Student: An asparagine near the end of a helix sits at the heart of this site on urease subunit gamma, touched by both chains of an antibody Fv.

The target: MHLSPQEKDKLLIVTAALLAERRLNRGLKLNHPEAVAWLSFLVLEGARDGKSVAELMQEGTTWLSRNQVMDGIPELVQEVQIEAVFPDGTKLVTLHDPIR

The starting Fv: VH: QVQLVQSGAEVKKPGASVKVSCKASGYTFTDYIIHWVRQAPGQGLEWMGRINPKNGDTKYAPRLQDRVTMTRDTSTSTVYMELSSLRSEDTAVYYCARYDGDFPSLDYWGQGTTVTVSS VL: DVVMTQSPLSLPVTLGQPASISCKSSQSLLALTGENLLNWFQQRPGQSPRRLIYEGSNRASGVPDRFSGSGSGTDFTLKISRVEAEDVGVYYCMQNLLQSVTFGQGTRLEIK

A model of the two together, with the target as the first chain:
Amino acid sequence: MHLSPQEKDKLLIVTAALLAERRLNRGLKLNHPEAVAWLSFLVLEGARDGKSVAELMQEGTTWLSRNQVMDGIPELVQEVQIEAVFPDGTKLVTLHDPIR
Amino acid sequence: QVQLVQSGAEVKKPGASVKVSCKASGYTFTDYIIHWVRQAPGQGLEWMGRINPKNGDTKYAPRLQDRVTMTRDTSTSTVYMELSSLRSEDTAVYYCARYDGDFPSLDYWGQGTTVTVSS
Amino acid sequence: DVVMTQSPLSLPVTLGQPASISCKSSQSLLALTGENLLNWFQQRPGQSPRRLIYEGSNRASGVPDRFSGSGSGTDFTLKISRVEAEDVGVYYCMQNLLQSVTFGQGTRLEIK
């Protein structure tokens, strides 16, 4: 089976998001790559659900709080950019300062 | 056998603080998160927060985060919950409960500590 | 915030008859890994809560098989196939998805 580079990247995000969800449900804090993967995954899913870029950018500031990530992560994650497939095409979503 | 044994009942005046202890036994103390849950007389259960005894990390309910502090002492296998600036509505039974991260749930509960706040 | 709504809040039952308690959440409790982060607790008069069901349907150790949990996503049910006198108490559902913890209001079960 051959996957495009974009398909491979999305599978890595989904896999990392599964690990991040498991850690959050265990009561643990996320590290930097886990936090980025979780936020990216929620953008990808929201796009497939038909939410707009504007809705995702606004909602994205509510998906992780400071107490769900390790110290310093909110300041390291100033932006998350992910290319997502919407019903009407592929668009770039940028979350600004998403961990509050 | 897993046990969580809490400190005894307390009577406090408004504005004071209370510190309730929860001593764990029968398992590896640092492997399990401890949650605190309270129950006002005749009312339901209210989540207050939790502490990871391995590293001291905490998460508190937003309504209480300005007044609650949770700590632990690994040498005595004990967690503590301190609630400050007490009000009459803080009168409740306070429970500690062990969190099983492998099957995310509160599997063992302490016996409860009654805290009464009265003028 | 995830809101947990139980019904009924009061449940008088004839001894030996079945009982059923509903719990609805404002958001899906189904994790990506496939488990439902929904728990049921029993609190007998004067006692601490005791775990009955975890992950929506798994019976905790020492819980009689007359207790069962079912449902997925947002709608969950606790059933007691034959109510016994020792089952008197308050029953709570609880969600714990993503370190967010919320209890339902409780259902008081009584023998009529």
């Amino acid at each position: 089976m051959h996957l495009s580079p974009q398909e491979k990247d999305k599978l890595l995000i989904v896999t990392a998001a599964l690990l991040a969800e498991r850690r959050l449900n265990r009561g643990l804090k996320l590290n930097h790559p886990e936090a980025v993967a979780w936020l990216s995954f929620l953008v990808l899913e929201g796009a497939r659900d038909g939410k707009s870029v504007a809705e995702l950018m606004q909602e994205g500031t509510t998906w992780l709080s400071r107490n769900q990530v390790m110290d310093g992560i909110p300041e390291l994650v100033q932006e998350v950019q992910i290319e997502a497939v919407f019903p009407d095409g592929t668009k770039l979503v940028t979350l600004h300062d998403p961990i509050r | 056998q897993v046990q969580l044994v809490q400190s005894g009942a307390e009577v406090k005046k408004p504005g004071a603080s209370v510190k309730v202890s929860c001593k764990a036994s029968g398992y590896t103390f640092t492997d399990y998160i401890i949650h605190w849950v309270r129950q006002a007389p005749g009312q339901g259960l209210e989540w207050m927060g939790r502490i990871n005894p391995k590293n001291g990390d905490t998460k508190y309910a937003p309504r209480l985060q300005d007044r609650v502090t949770m700590t632990r002492d690994t040498s005595t296998s004990t967690v503590y919950m301190e609630l400050s600036s007490l009000r009459s509505e803080d009168t409740a039974v306070y429970y500690c409960a062990r969190y099983d991260g492998d099957f995310p749930s509160l599997d063992y509960w302490g016996q409860g500590t009654t805290v009464t706040v009265s003028s | 915030d995830v809101v947990m709504t139980q019904s009924p809040l009061s449940l008088p039952v004839t001894l030996g008859q079945p009982a059923s308690i509903s719990c609805k959440s404002s958001q899906s409790l189904l994790a990506l890994t496939g488990e439902n982060l929904l728990n049921w607790f029993q609190q007998r008069p004067g006692q601490s809560p005791r775990r009955l069901i975890y992950e929506g349907s798994n019976r905790a150790s020492g819980v009689p098989d007359r207790f069962s949990g079912s449902g997925s996503g947002t709608d969950f049910t606790l059933k007691i196939s034959r109510v016994e006198a020792e089952d008197v108490g308050v029953y709570y559902c609880m969600q714990n998805l993503l370190q967010s913890v919320t209890f339902g209001q409780g259902t008081r079960l009584e023998i009529k």

How are its mutants compared?

Tutor: Structures and binding changes alike come from computer predictions, with nothing measured in the lab. Each mutant is made from, and judged against, the best design so far, the incumbent. H: and L: mark the binder's heavy and light chains, and target residues have no prefix. Numbering is sequential along each chain.

Student: Does L:T33L, in CDR-L1, enhance binding?

Tutor: No, predicted binding is about the same, so the start remains the incumbent. L:Thr33 makes a backbone hydrogen bond to Glu21, whereas leucine rests against Leu18 and Arg22. H:Asp102 also gains a salt bridge with Arg26. The gains and the loss may roughly cancel.

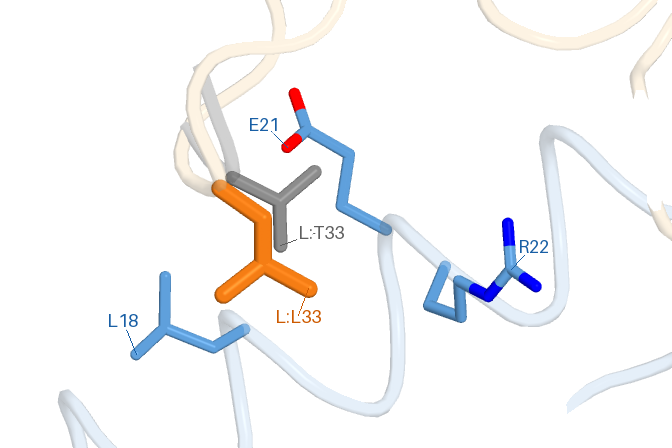
L:T33L beside Leu18, Glu21 and Arg22, with the old side chain gray, the new one orange and target residues blue. In every panel, a dashed line is a polar contact in that particular model; the text goes by what most predictions agree on, which may be fewer bonds.

Student: What happens to affinity when H:Y99F is introduced into CDR-H3?

Tutor: Predicted affinity rises, and this mutant becomes the incumbent. Removing the hydroxyl costs a hydrogen bond to the Asn25 backbone, but the ring still lies against Arg26. Salt bridges appear between H:Asp102 and Arg26 and between L:Glu35 and Arg22, so the loops may settle better without the hydroxyl.

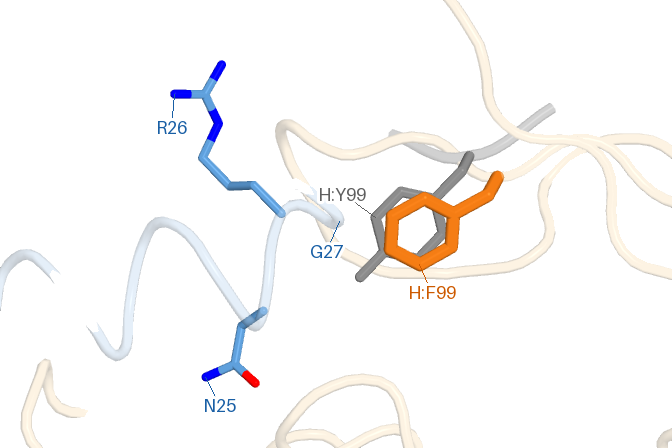
H:Y99F with Asn25, Arg26 and Gly27.

Student: What happens to binding when CDR-L1 carries L:L37N?

Tutor: It is predicted to deteriorate sharply. L:Leu37 presses against Asn25, and with asparagine there the complex cannot be modelled reliably. Although Asn25 is polar, it seems to prefer a nonpolar neighbor here.

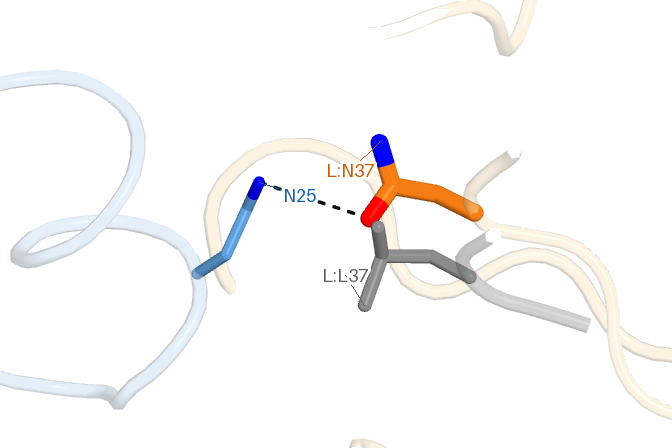
L:L37N next to Asn25.

Student: Does the H:F99L mutant still hold onto the target as well as before?

Tutor: No, it is expected to hold on far less well. H:Phe99 lies against Arg26, while the leucine mutant has no trustworthy placement. A flat aromatic face suits an arginine side chain, and branched leucine probably cannot stand in for it.

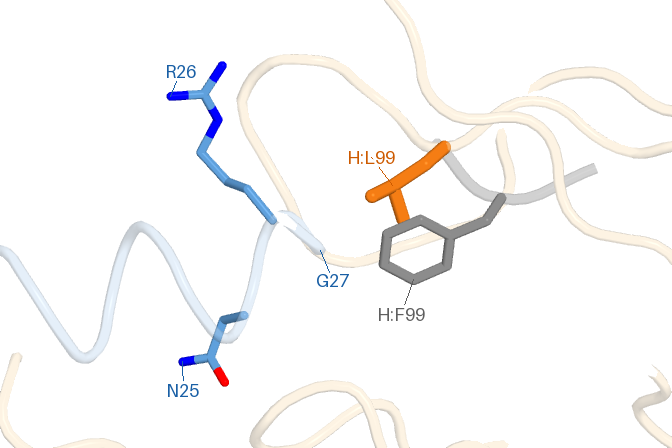
H:F99L near Asn25, Arg26 and Gly27.

Student: Should I prioritize H:P104F, in CDR-H3, when choosing which binders to make?

Tutor: Yes, predicted binding rises, making this the incumbent. Proline touches Asn25, and phenylalanine covers Arg26 as well, while L:Gln99 gains a hydrogen bond to the Asn25 backbone. That apparently outweighs the losses: H:Asp102 gives up its Arg26 salt bridge and its backbone bond to Arg22, and L:Thr33 its backbone bond to Glu21.

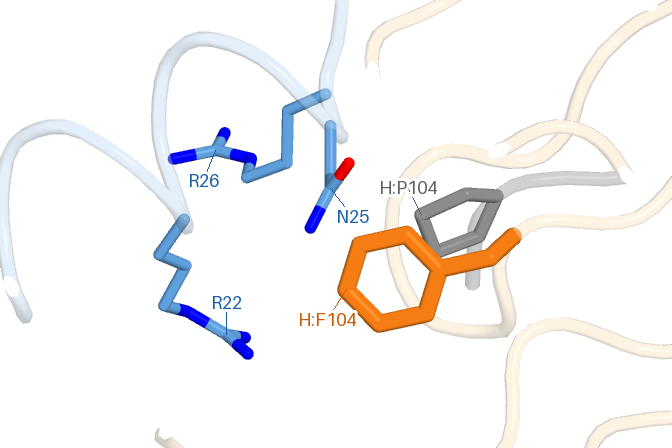
H:P104F with Arg22, Asn25 and Arg26.

Student: Does L:L97K, in CDR-L3, enhance binding?

Tutor: No, it reduces predicted binding. Leucine only grazes Asn25, and lysine brushes Glu21 and Asn25 without forming a salt bridge. Nearby contacts shuffle, with L:Gln99 moving its hydrogen bond from the backbone of Asn25 to that of Leu24. An unpaired charge at the interface may be the cost.

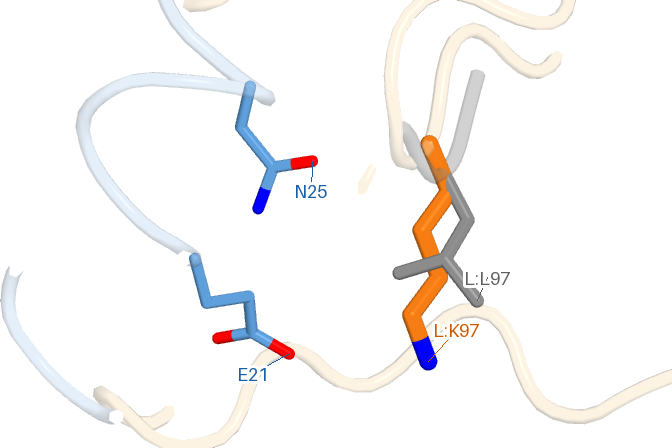
L:L97K beside Glu21 and Asn25.

Student: What happens to affinity when L:L37R is introduced?

Tutor: Computed affinity falls steeply, and no dependable bound arrangement emerges. Arginine is longer than leucine and charged, so it plausibly fits poorly against Asn25. As with asparagine, a polar side chain seems unable to do this leucine's job.

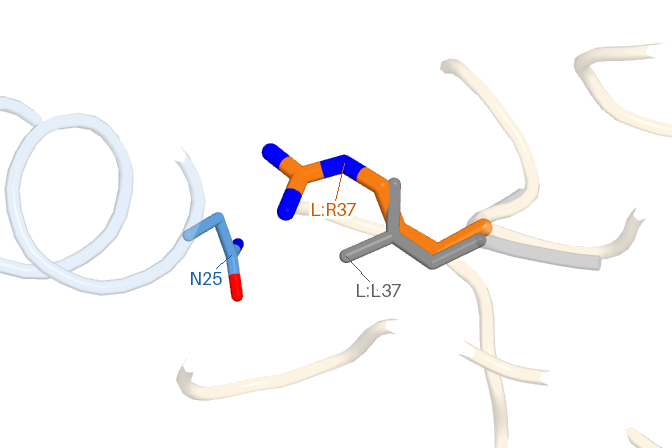
L:L37R near Asn25, laid onto the earlier design's pose.

Student: What happens to binding when the binder carries H:F104Y?

Tutor: It probably stays level, by the prediction, so the incumbent keeps phenylalanine. Tyrosine still meets Asn25 but trades packing against Arg26 for a hydrogen bond to Arg22. Either ring appears to serve.

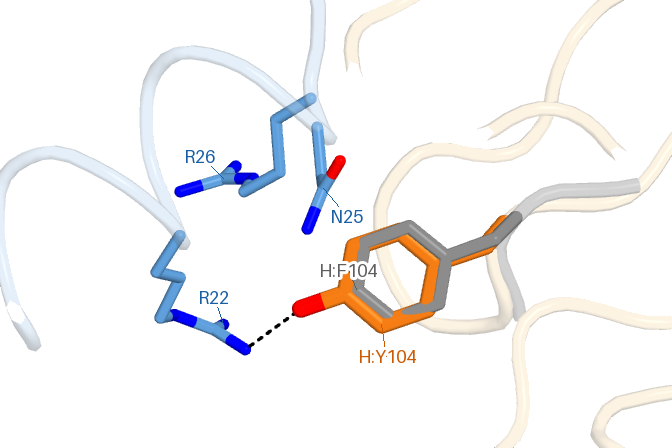
H:F104Y among Arg22, Asn25 and Arg26.

Student: With L:L32I in CDR-L1, does the binder hold on as well as before?

Tutor: No, it is modelled as holding on less well. Both isomers nestle against Leu18, Glu21 and Phe41 and make a backbone hydrogen bond to Glu21, so the contacts do not explain the drop. Branching closer to the backbone may fit less comfortably.

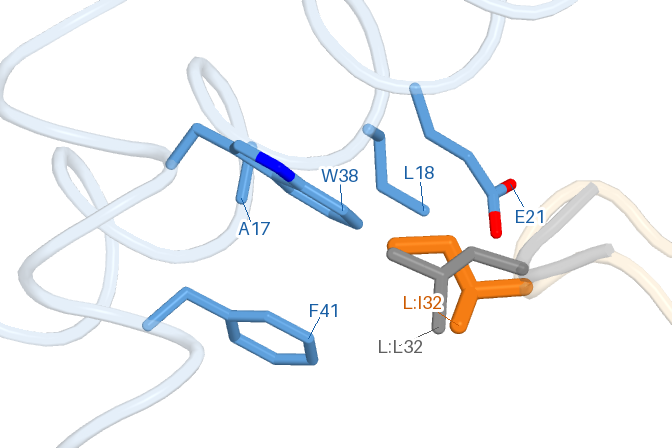
L:L32I with Ala17, Leu18, Glu21, Trp38 and Phe41.

Student: Should I prioritize L:L97T?

Tutor: No, deprioritize it, as predicted binding falls a long way. Threonine skims Asn25 just as leucine does. L:Gln99 shifts from the Asn25 backbone toward Leu24 and Leu28, L:Leu98 gains a backbone bond to Gln68, and H:Thr58 loses one to Asn67. A small, branched residue may reshape the loop, though these shifts hardly explain so large a fall.

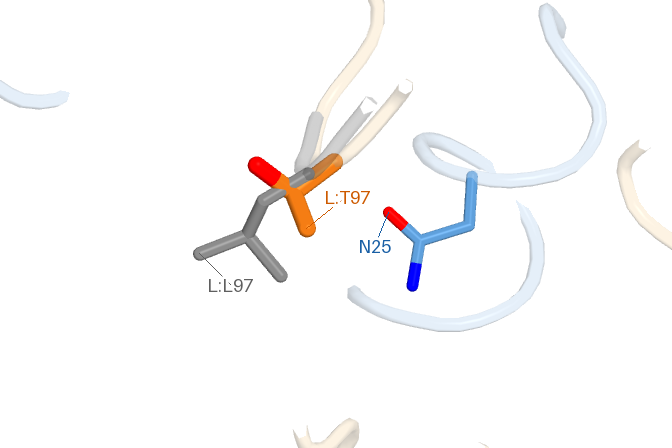
L:L97T next to Asn25.

Student: Does the neighboring replacement L:L98N enhance binding?

Tutor: No, it reduces computed binding. Asparagine keeps the backbone hydrogen bond to Asn25 and adds a hydrogen bond to Gln68, but leucine's contact with Leu24 disappears. The nonpolar pairing seems worth more than the new polar bond.

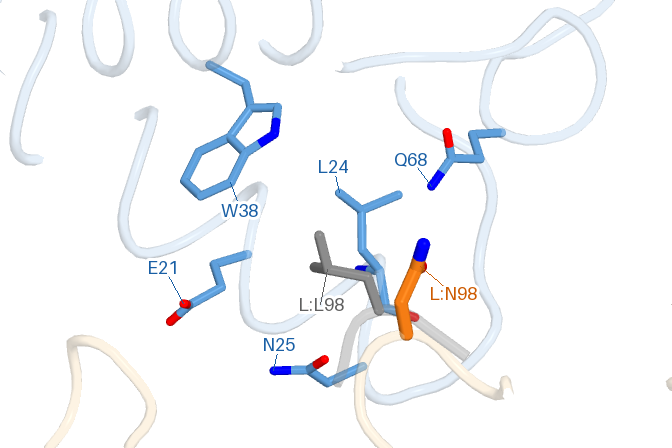
L:L98N with Glu21, Leu24, Asn25, Trp38 and Gln68.

Student: What happens to affinity when L:N96H goes into the same loop?

Tutor: Predicted affinity falls greatly. Either residue makes only glancing contact with Asn25, but L:Gln99 again leaves the Asn25 backbone for Leu24, and H:Thr58 loses its bond to Asn67. Perhaps L:Asn96 supports a loop shape that the bulkier histidine disturbs.

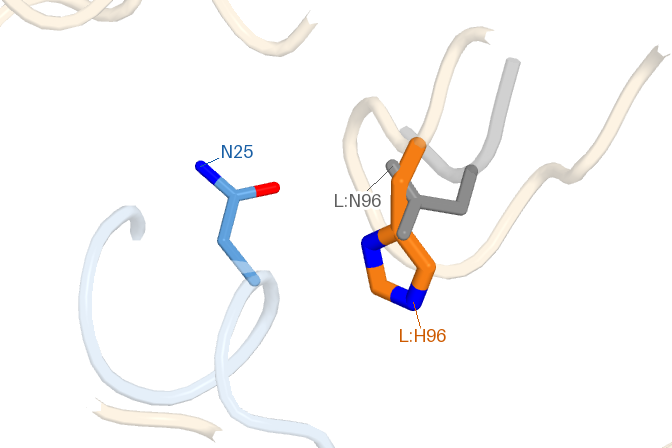
L:N96H beside Asn25.

Student: What happens to binding when the binder carries H:F99G?

Tutor: It is expected to deteriorate severely, and the prediction settles on no credible complex. Glycine removes the ring that meets Arg26 and makes the backbone more flexible. Taken with the leucine mutant, this suggests the position needs an aromatic side chain.

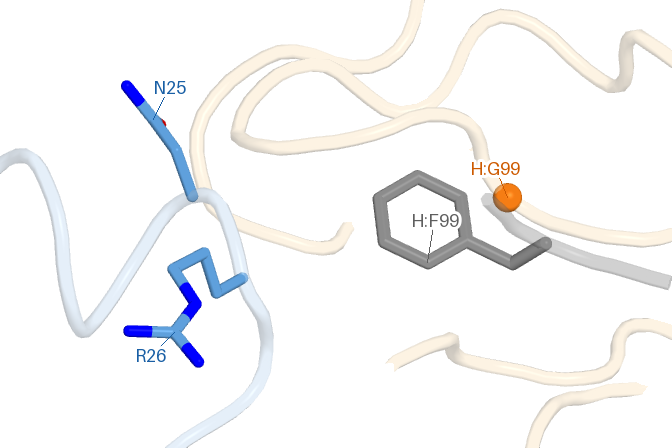
H:F99G near Asn25 and Arg26.

Student: Does the L:A31N mutant, in CDR-L1, still hold on as well?

Tutor: No, its predicted hold is weaker. Alanine and asparagine both scarcely reach Glu21 and Asn25, so the contacts offer no reason. There may simply be little room here.

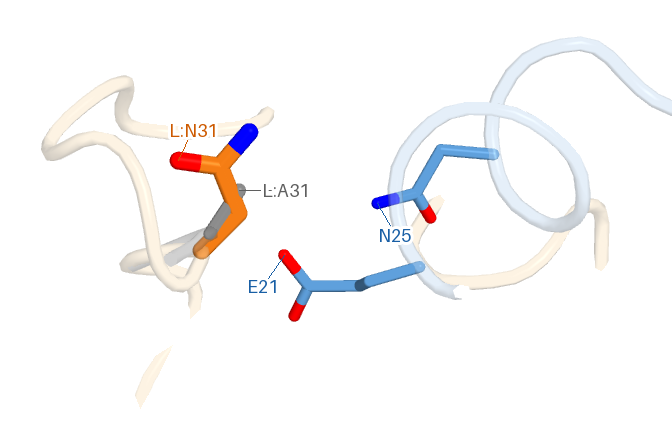
L:A31N with Glu21 and Asn25.

Student: Should I prioritize L:T33N?

Tutor: No, predicted binding falls heavily. In the incumbent, L:Thr33 only brushes Leu18 and Glu21, yet asparagine leaves the binder without a convincing placement. Such light contacts do not account for that. Since leucine is tolerated in the starting design, some nonpolar surface may matter here.

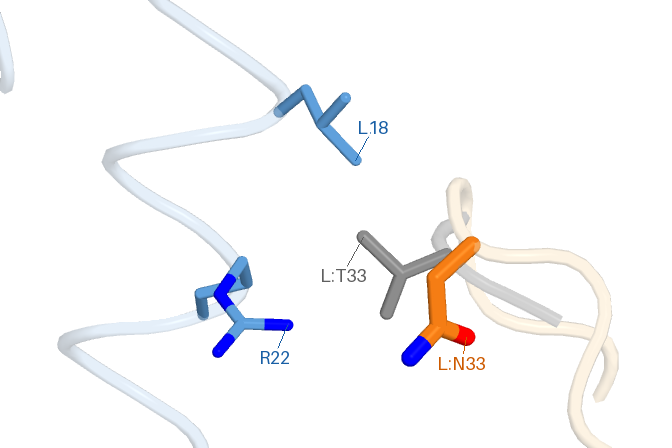
L:T33N beside Leu18 and Arg22.

Student: Does L:L97Y enhance binding?

Tutor: Yes, it enhances predicted binding and joins the incumbent. Where leucine hardly reaches Asn25, tyrosine lies against both Asn25 and Glu21 and hydrogen-bonds to Glu21. Its long, rigid, polar-tipped side chain seems to span a gap that leucine, lysine and threonine leave open. The bond from H:Thr58 to Asn67 is lost here too, so that loss alone is unlikely to explain the earlier drops.

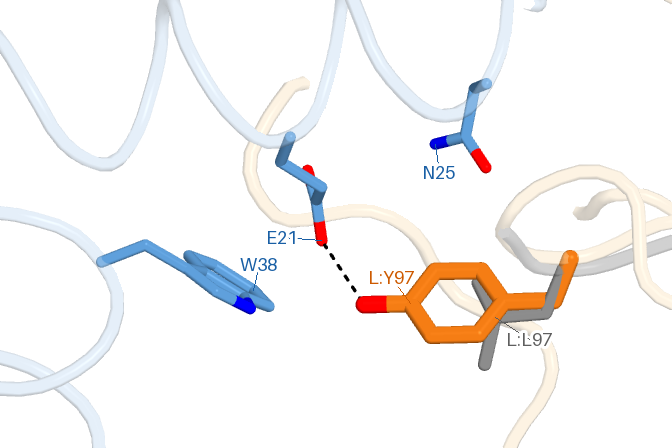
L:L97Y with Glu21, Asn25 and Trp38.

Student: What happens to affinity when H:N55D is introduced into CDR-H2?

Tutor: Modelled affinity rises, and the replacement is kept. Asparagine has no consistent contact with the target, while aspartate just reaches Lys29. Attraction between opposite charges is a plausible reason, although H:Asp55 itself forms no salt bridge.

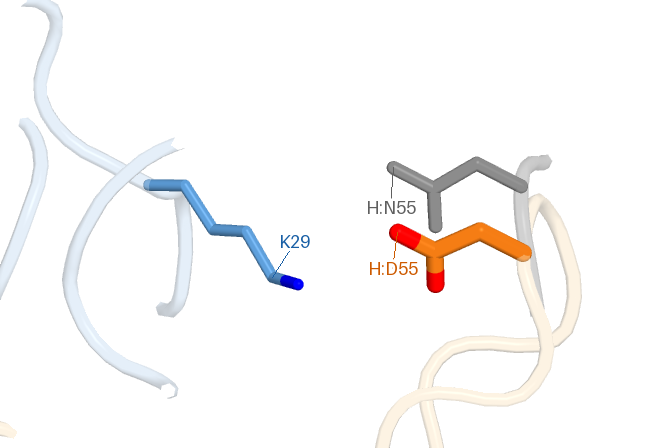
H:N55D near Lys29.

Student: Which design ranks best overall?

Tutor: The one carrying H:N55D+H:Y99F+H:P104F+L:L97Y. It is predicted to bind far better than the start, and its interface is modelled with confidence.

Its sequence: VH: QVQLVQSGAEVKKPGASVKVSCKASGYTFTDYIIHWVRQAPGQGLEWMGRINPKDGDTKYAPRLQDRVTMTRDTSTSTVYMELSSLRSEDTAVYYCARFDGDFFSLDYWGQGTTVTVSS VL: DVVMTQSPLSLPVTLGQPASISCKSSQSLLALTGENLLNWFQQRPGQSPRRLIYEGSNRASGVPDRFSGSGSGTDFTLKISRVEAEDVGVYYCMQNYLQSVTFGQGTRLEIK

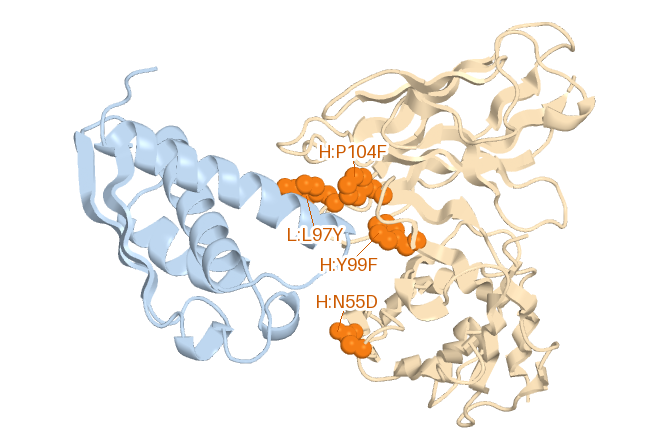
The whole final complex, with the target pale blue, the binder pale orange and side chains that differ from the start as orange spheres.

Student: So what does this target want from a binder?

Tutor: The predictions favor enclosing Asn25 and Arg26 with aromatic and nonpolar side chains: phenylalanine at H:99, phenylalanine or tyrosine at H:104, leucine at L:37, and tyrosine at L:97, which also bonds to Glu21. They favor leucine at L:32, against Leu18 and Phe41, and at L:98, against Leu24. H:Ile33 and L:Gln99 cover Gly27, and the glutamine also bonds to the Asn25 backbone, though neither is varied here.

Around that core, acidic residues face the target's positive charges. L:Glu35 pairs with Arg22, and H:Asp57 pairs with Lys29, with H:Asp55 close by.

The predictions argue against losing the ring at H:99, polar replacements at L:37 or L:98, isoleucine at L:32, and lysine or threonine at L:97. They also favor keeping L:Ala31, L:Thr33 and L:Asn96, where a replacement can be costly even though the original hardly meets the target.